The target is a MerR-family transcriptional regulator from Aeromicrobium, possibly a single domain of it.

Target sequence: MKVSELSRRTGVSIHRLRRWEAAGLVQAHRDGRGVRHFDDAAVRVVTFVAMARDLGFGLDRIGRIAPGYAAGRVSIDEYVGHLQTRLTEIDAQIAELQEQRRRVVDHVAWFDARRPHPLEESP

Starting minibinder sequence: LIELLRKYGKNPRQARFAGFAYWMLANESKDPEAKKFYFKLSELFYKLFEIQLEEERRRRRRR

All structures here are computer models, and every effect on binding is predicted from them rather than measured.

What happens when the binder's third helix takes the substitution L53A? The result is a large predicted loss. L53 rests against the target's loop residue G11 and the neighboring T10, while alanine keeps no steady contact. A methyl group is probably too short to cover this patch. The starting design remains the template, the best design so far, on which each mutant is built.

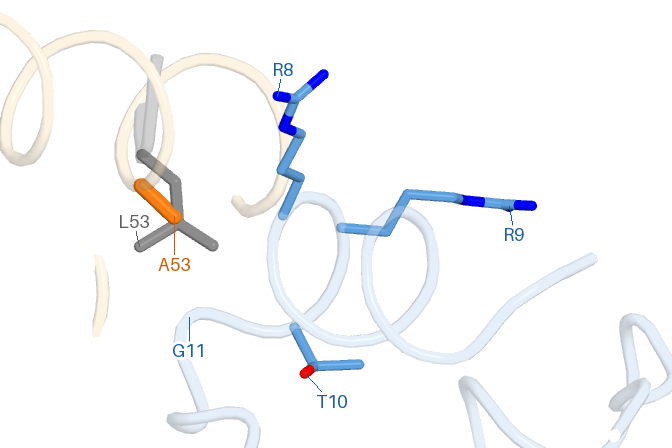
L53A beside target R8, R9, T10 and G11, with the old side chain gray, the new one orange and target residues blue. These views use one predicted model apiece and draw its polar contacts as dashes; the text counts only contacts that most of the models share.

How does E28D, in the binder's second helix, compare? The modelled interface is essentially unchanged. Like glutamate, aspartate lies against target S75 and I76 and hydrogen-bonds to the I76 backbone. The shorter carboxylate seems able to do the same job, and the template keeps E28.

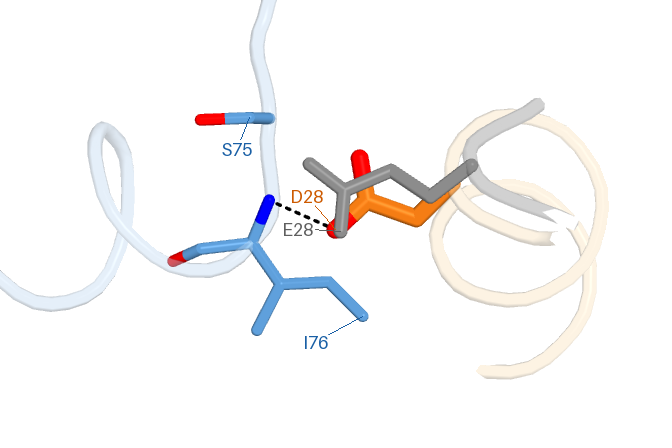
E28D with target S75 and I76.

What does an aromatic ring do in L53Y? The modelled interface deteriorates. Tyrosine touches target G11 but not T10, binder R57 loses its contacts with target R8, and binder K47 comes close to the like-charged target R9. The flat ring may fit this site less well than branched leucine, which stays.

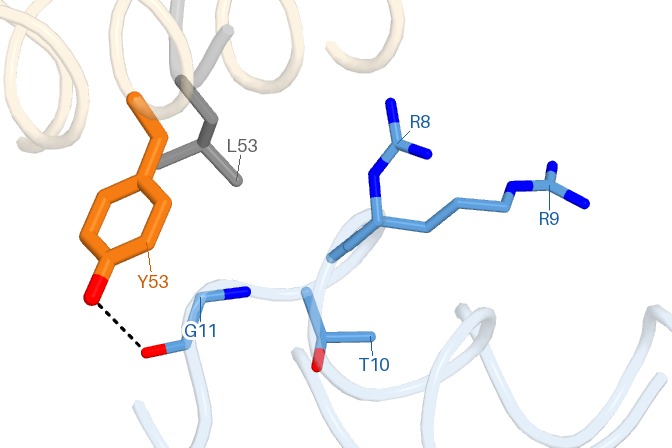
L53Y with target R8, R9, T10 and G11.

What comes of combining W23F+K40E+S42E? This mutant brings a predicted gain and becomes the template. In the second helix, F23 retains tryptophan's contacts with target R44 and Y69. In the third, E42 forms a salt bridge with R44, whereas serine had no steady partner. Position 40 makes no lasting contact either way. Binder N27 also gains target G72, while binder L25 leaves target I76. The new charge pair is a plausible contributor, but the three substitutions cannot be credited separately.

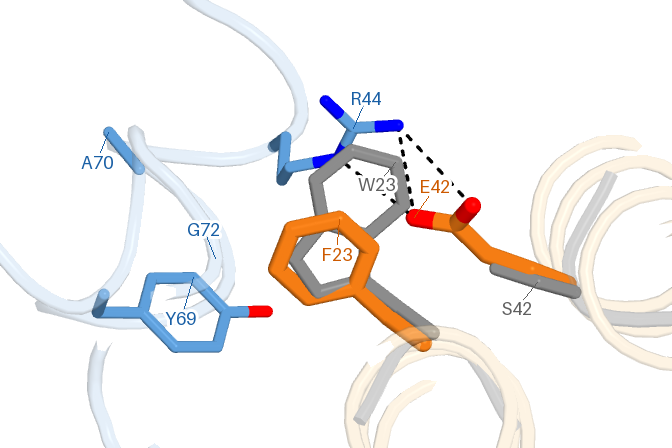
W23F and S42E with target R44, Y69, A70 and G72.

How does the new template respond to E28V? A loss is predicted. Glutamate sits against target S75 and I76, but valine only grazes them, and binder M24 loses I76 too. Valine is short, nonpolar and a weaker helix former, any of which could matter here. E28 is retained.

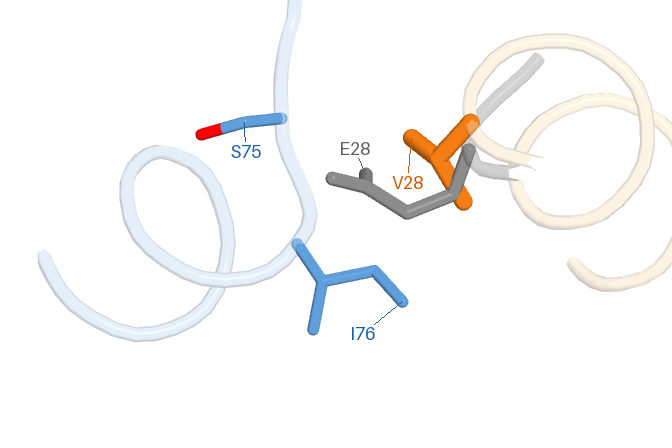
E28V with target S75 and I76.

What is the effect of F23H+E50K+R57P? The modelled interface deteriorates sharply, and the mutant is dropped. It cannot be placed on the target with confidence, so only the old contacts offer clues. Histidine puts a more polar ring where F23 meets target R44 and Y69. Lysine reverses the charge that pairs E50 with target R9. Proline removes the side chain that hydrogen-bonds to the target's R8 backbone and may disrupt the binder's helix. Any of these could be responsible.

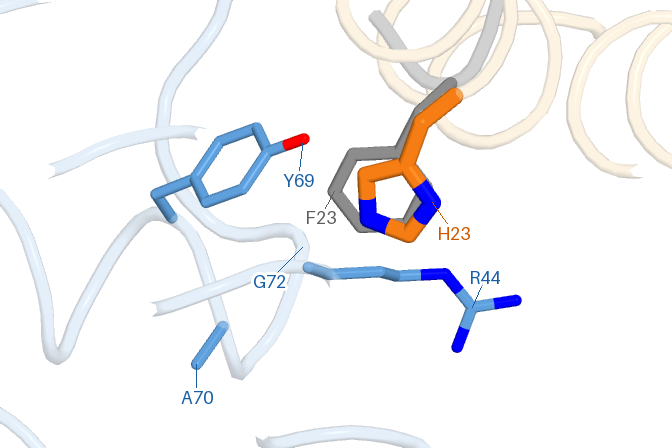
F23H with target R44, Y69, A70 and G72.

How does F20W+F23E+E50L fare? It gives a large predicted loss and is set aside. Again the model finds no reliable binding arrangement. Binder F20 lies among target F48, M51, Y69 and Y79, where tryptophan may be too bulky. Glutamate replaces the ring at 23 with a charge, and leucine cannot keep E50's salt bridge to target R9. Their individual costs are unknown.

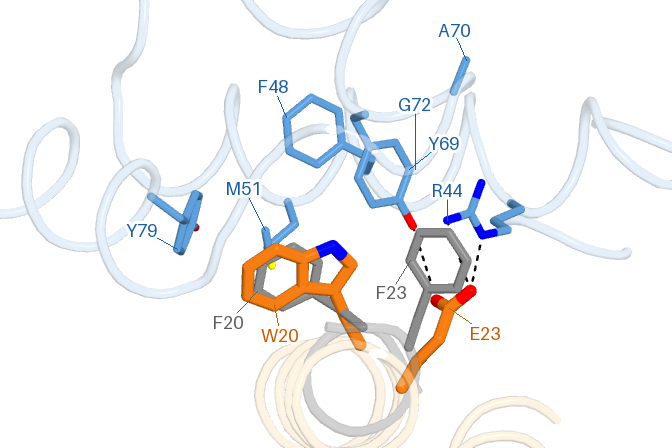
F20W and F23E with target R44, F48, M51, Y69, A70, G72 and Y79.

What follows from N27E+E42D+R57A? The predicted loss is large, so the template stands. E27 gives up asparagine's contact with target G72, and A57 gives up the hydrogen bond to the target's R8 backbone. Binder M24 also loses target Y69, and new contacts from binder L25 and Y46 do not compensate. D42 still forms the salt bridge with target R44, which casts suspicion on the other two substitutions without clearing aspartate.

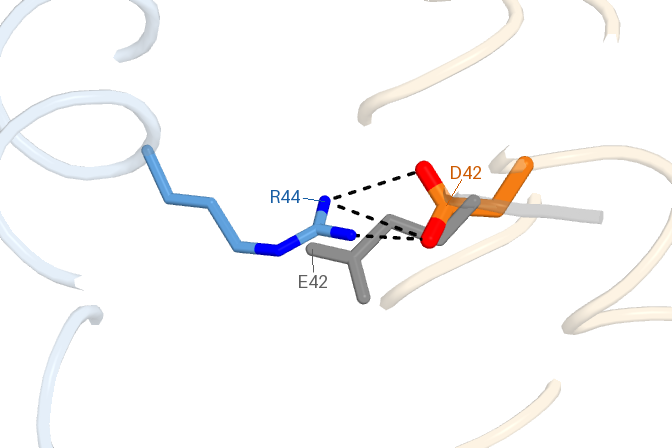
E42D with target R44.

What does F23M do on its own? The modelled interface deteriorates. Methionine keeps phenylalanine's contact with target Y69 but misses R44, and binder N27 slips off target G72. A flat ring probably serves better than a flexible chain in spanning an arginine and a tyrosine. F23 stays.

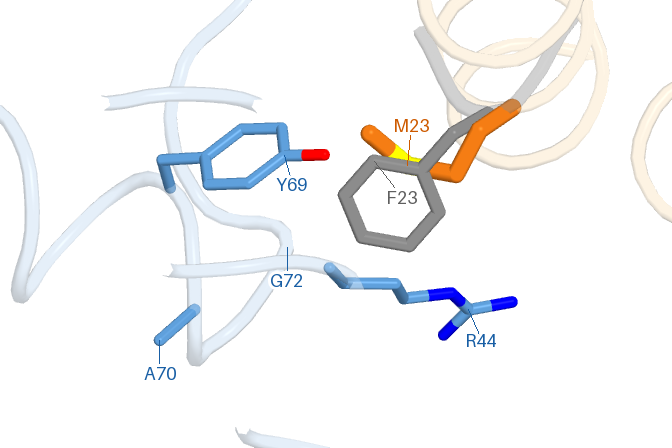
F23M with target R44, Y69, A70 and G72.

Where does F20E+F49L+E50Q lead? It leads to a large predicted loss and is not carried forward. E20 hydrogen-bonds to target Y69 and reaches T47, but leaves Y79 and brings a charge against the nonpolar F48 and M51. L49 loses phenylalanine's contact with target T10. Q50 trades the salt bridge with target R9 for a hydrogen bond to its backbone, and binder R16 loses its salt bridge with target D54. Burying a carboxylate is a likely cost, though this mutant isolates none of the three.

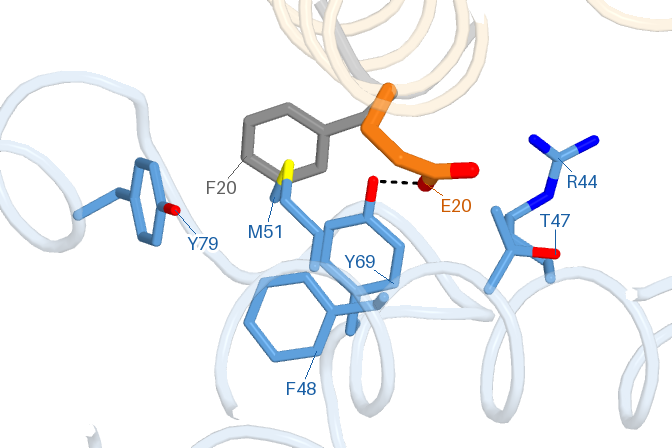
F20E with target R44, T47, F48, M51, Y69 and Y79.

How does a small polar residue perform in L53T? The prediction is a loss. Threonine leaves target T10 and G11 and merely brushes R8. Binder E50 switches its salt bridge from target R9 to R8, and binder R16 separates from target D54. Alanine, tyrosine and threonine all miss T10, suggesting that leucine's shape and reach matter. The template keeps L53.

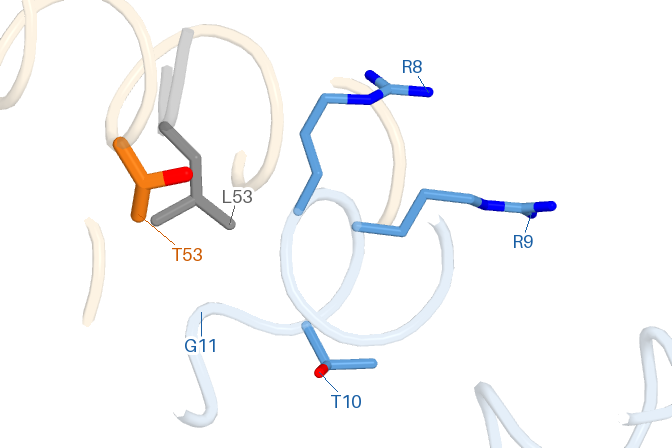
L53T with target R8, R9, T10 and G11.

What about R57I, toward the end of the binder's third helix? The modelled interface deteriorates. R57 lies near the like-charged target R8 but also hydrogen-bonds to its backbone. Isoleucine removes both interactions and makes no steady contact, while binder E50 gains a salt bridge with R8. Arginine's reach and hydrogen bonding apparently outweigh the repulsion, and it is kept.

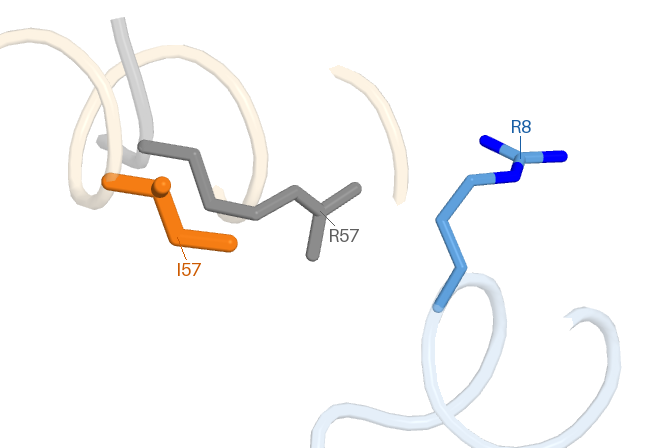
R57I with target R8.

What changes with E28M? There is a predicted loss, leaving the template as it is. Methionine touches target S75 but loses I76. Since the shorter aspartate was tolerated in the starting design, while valine and methionine both cost something, a polar, acidic tip seems more important here than length.

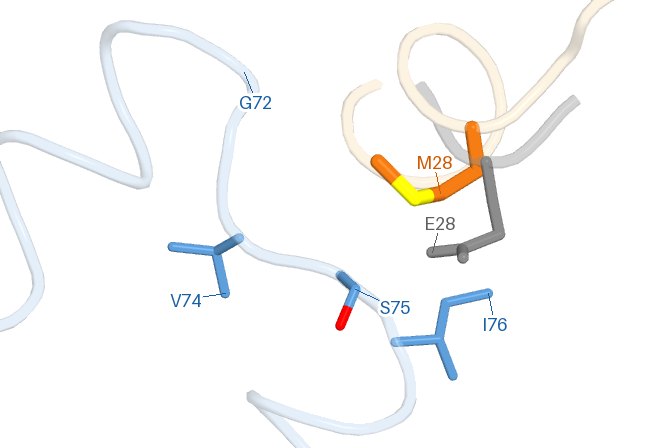
E28M with target G72, V74, S75 and I76.

What happens when the side chain shrinks in F20V? The modelled interface improves, and this mutant becomes the template. Valine keeps target F48, M51 and Y69, gives up Y79 and adds T47. Binder Y46 gains target R44, although binder L53 loses target G11. A compact nonpolar residue may let the helix settle more comfortably here. That reading is consistent with the losses in the mutants carrying bulky tryptophan or charged glutamate.

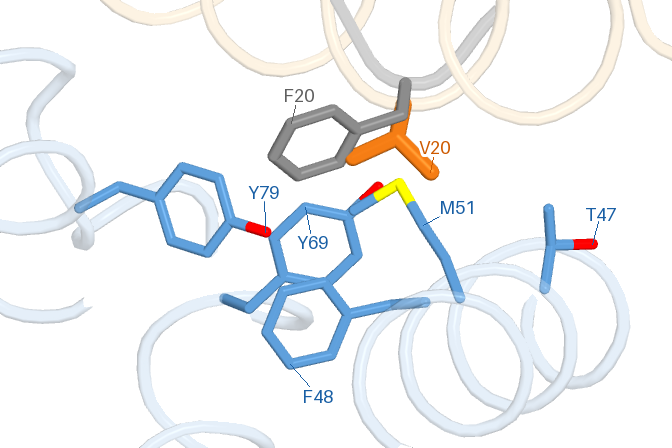
F20V with target T47, F48, M51, Y69 and Y79.

One helical turn along, what does M24W bring? It brings a predicted loss. Tryptophan keeps methionine's contacts with target Y69, V74, I76 and Y79, adds F48 and hydrogen-bonds to the V74 backbone. Binder F23 also gains target A70. These contacts do not explain the outcome, though the rigid ring might strain the fit. M24 remains.

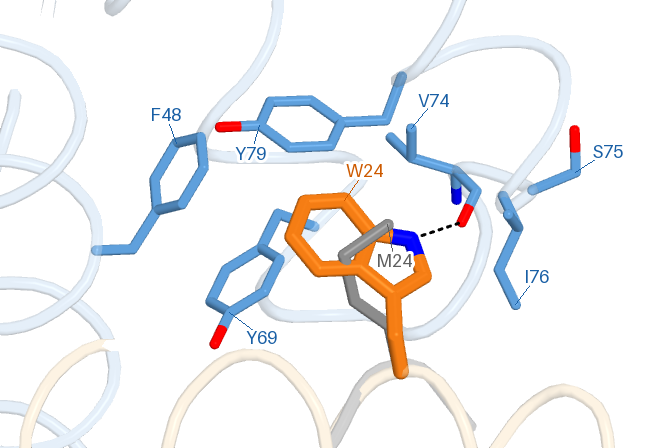
M24W with target F48, Y69, V74, S75, I76 and Y79.

How does the neutral amide of E42Q compare with the acid? The modelled interface deteriorates, so E42 stays. Glutamate lies against target R44 and forms a salt bridge with it, whereas the similarly sized glutamine hardly reaches it. Binder V20 also loses target T47, and binder M24 loses target V74 and I76. This single substitution suggests that the negative charge matters and may help seat the neighboring helix.

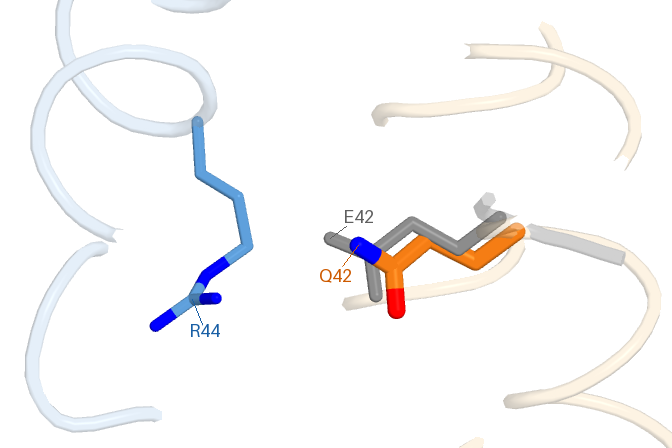
E42Q with target R44.

What does F49L do by itself? A gain is predicted, and the substitution joins the template. Leucine touches target T10, just as phenylalanine does, so the visible differences lie elsewhere. Binder L53 regains target G11, and binder F23 reaches target G72. Binder R16 gives up target M51 and D54 while gaining a hydrogen bond to the T10 backbone. The smaller side chain may allow a slight repositioning. F49L was also part of a triple mutant with a large predicted loss, but it had different companions there and F20V was absent, so a combination can mislead about its members.

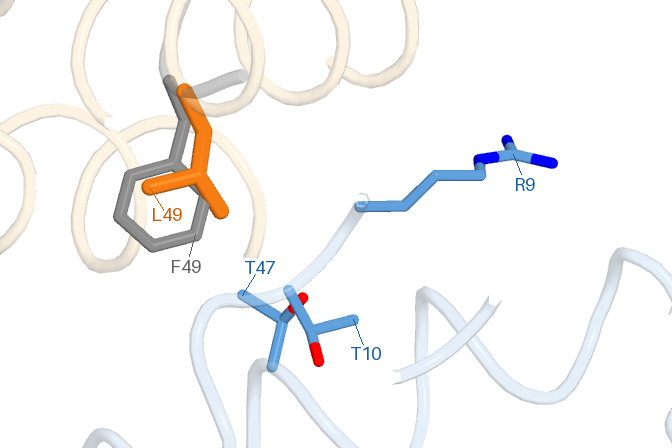
F49L with target R9, T10 and T47.

The best design overall carries F20V+W23F+K40E+S42E+F49L. It shows a large predicted gain over the start, and its interface is modelled with confidence.

Final minibinder sequence: LIELLRKYGKNPRQARFAGVAYFMLANESKDPEAKKFYFELEELFYKLLEIQLEEERRRRRRR

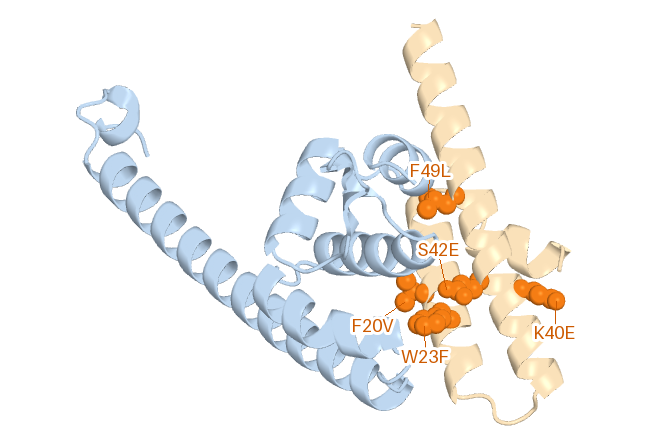
The whole final complex, with the target pale blue, the binder pale orange and side chains that differ from the start as orange spheres.

What, then, does this target want from a binder? Along the binder's second helix, the predictions favor nonpolar side chains of well-matched size: compact valine at 20 against target T47, F48, M51 and Y69, an aromatic ring at 23 across R44 and Y69, and methionine at 24 against Y69, V74, I76 and Y79. They also favor an acid at 28 beside target S75 and I76. Binder R13, R16 and F17 contact target D54, T47 and M51 respectively, but were never varied.

Along the third helix, the predictions favor an acid at 42 for target R44, leucines at 49 and 53 over the T10 and G11 patch, and arginine at 57 beside R8. Binder E50 pairs with target R8 and R9 and looks worth keeping, although it was changed only in combinations.

The predictions argue against neutralizing 42, placing nonpolar residues at 28 or 57, replacing the ring at 23 with methionine, enlarging 24 to tryptophan, or swapping L53 for a smaller or aromatic residue. More tentatively, they disfavor charge or extra bulk at 20. In these models, a side chain's fit and charge appear to matter more than how many target residues it touches.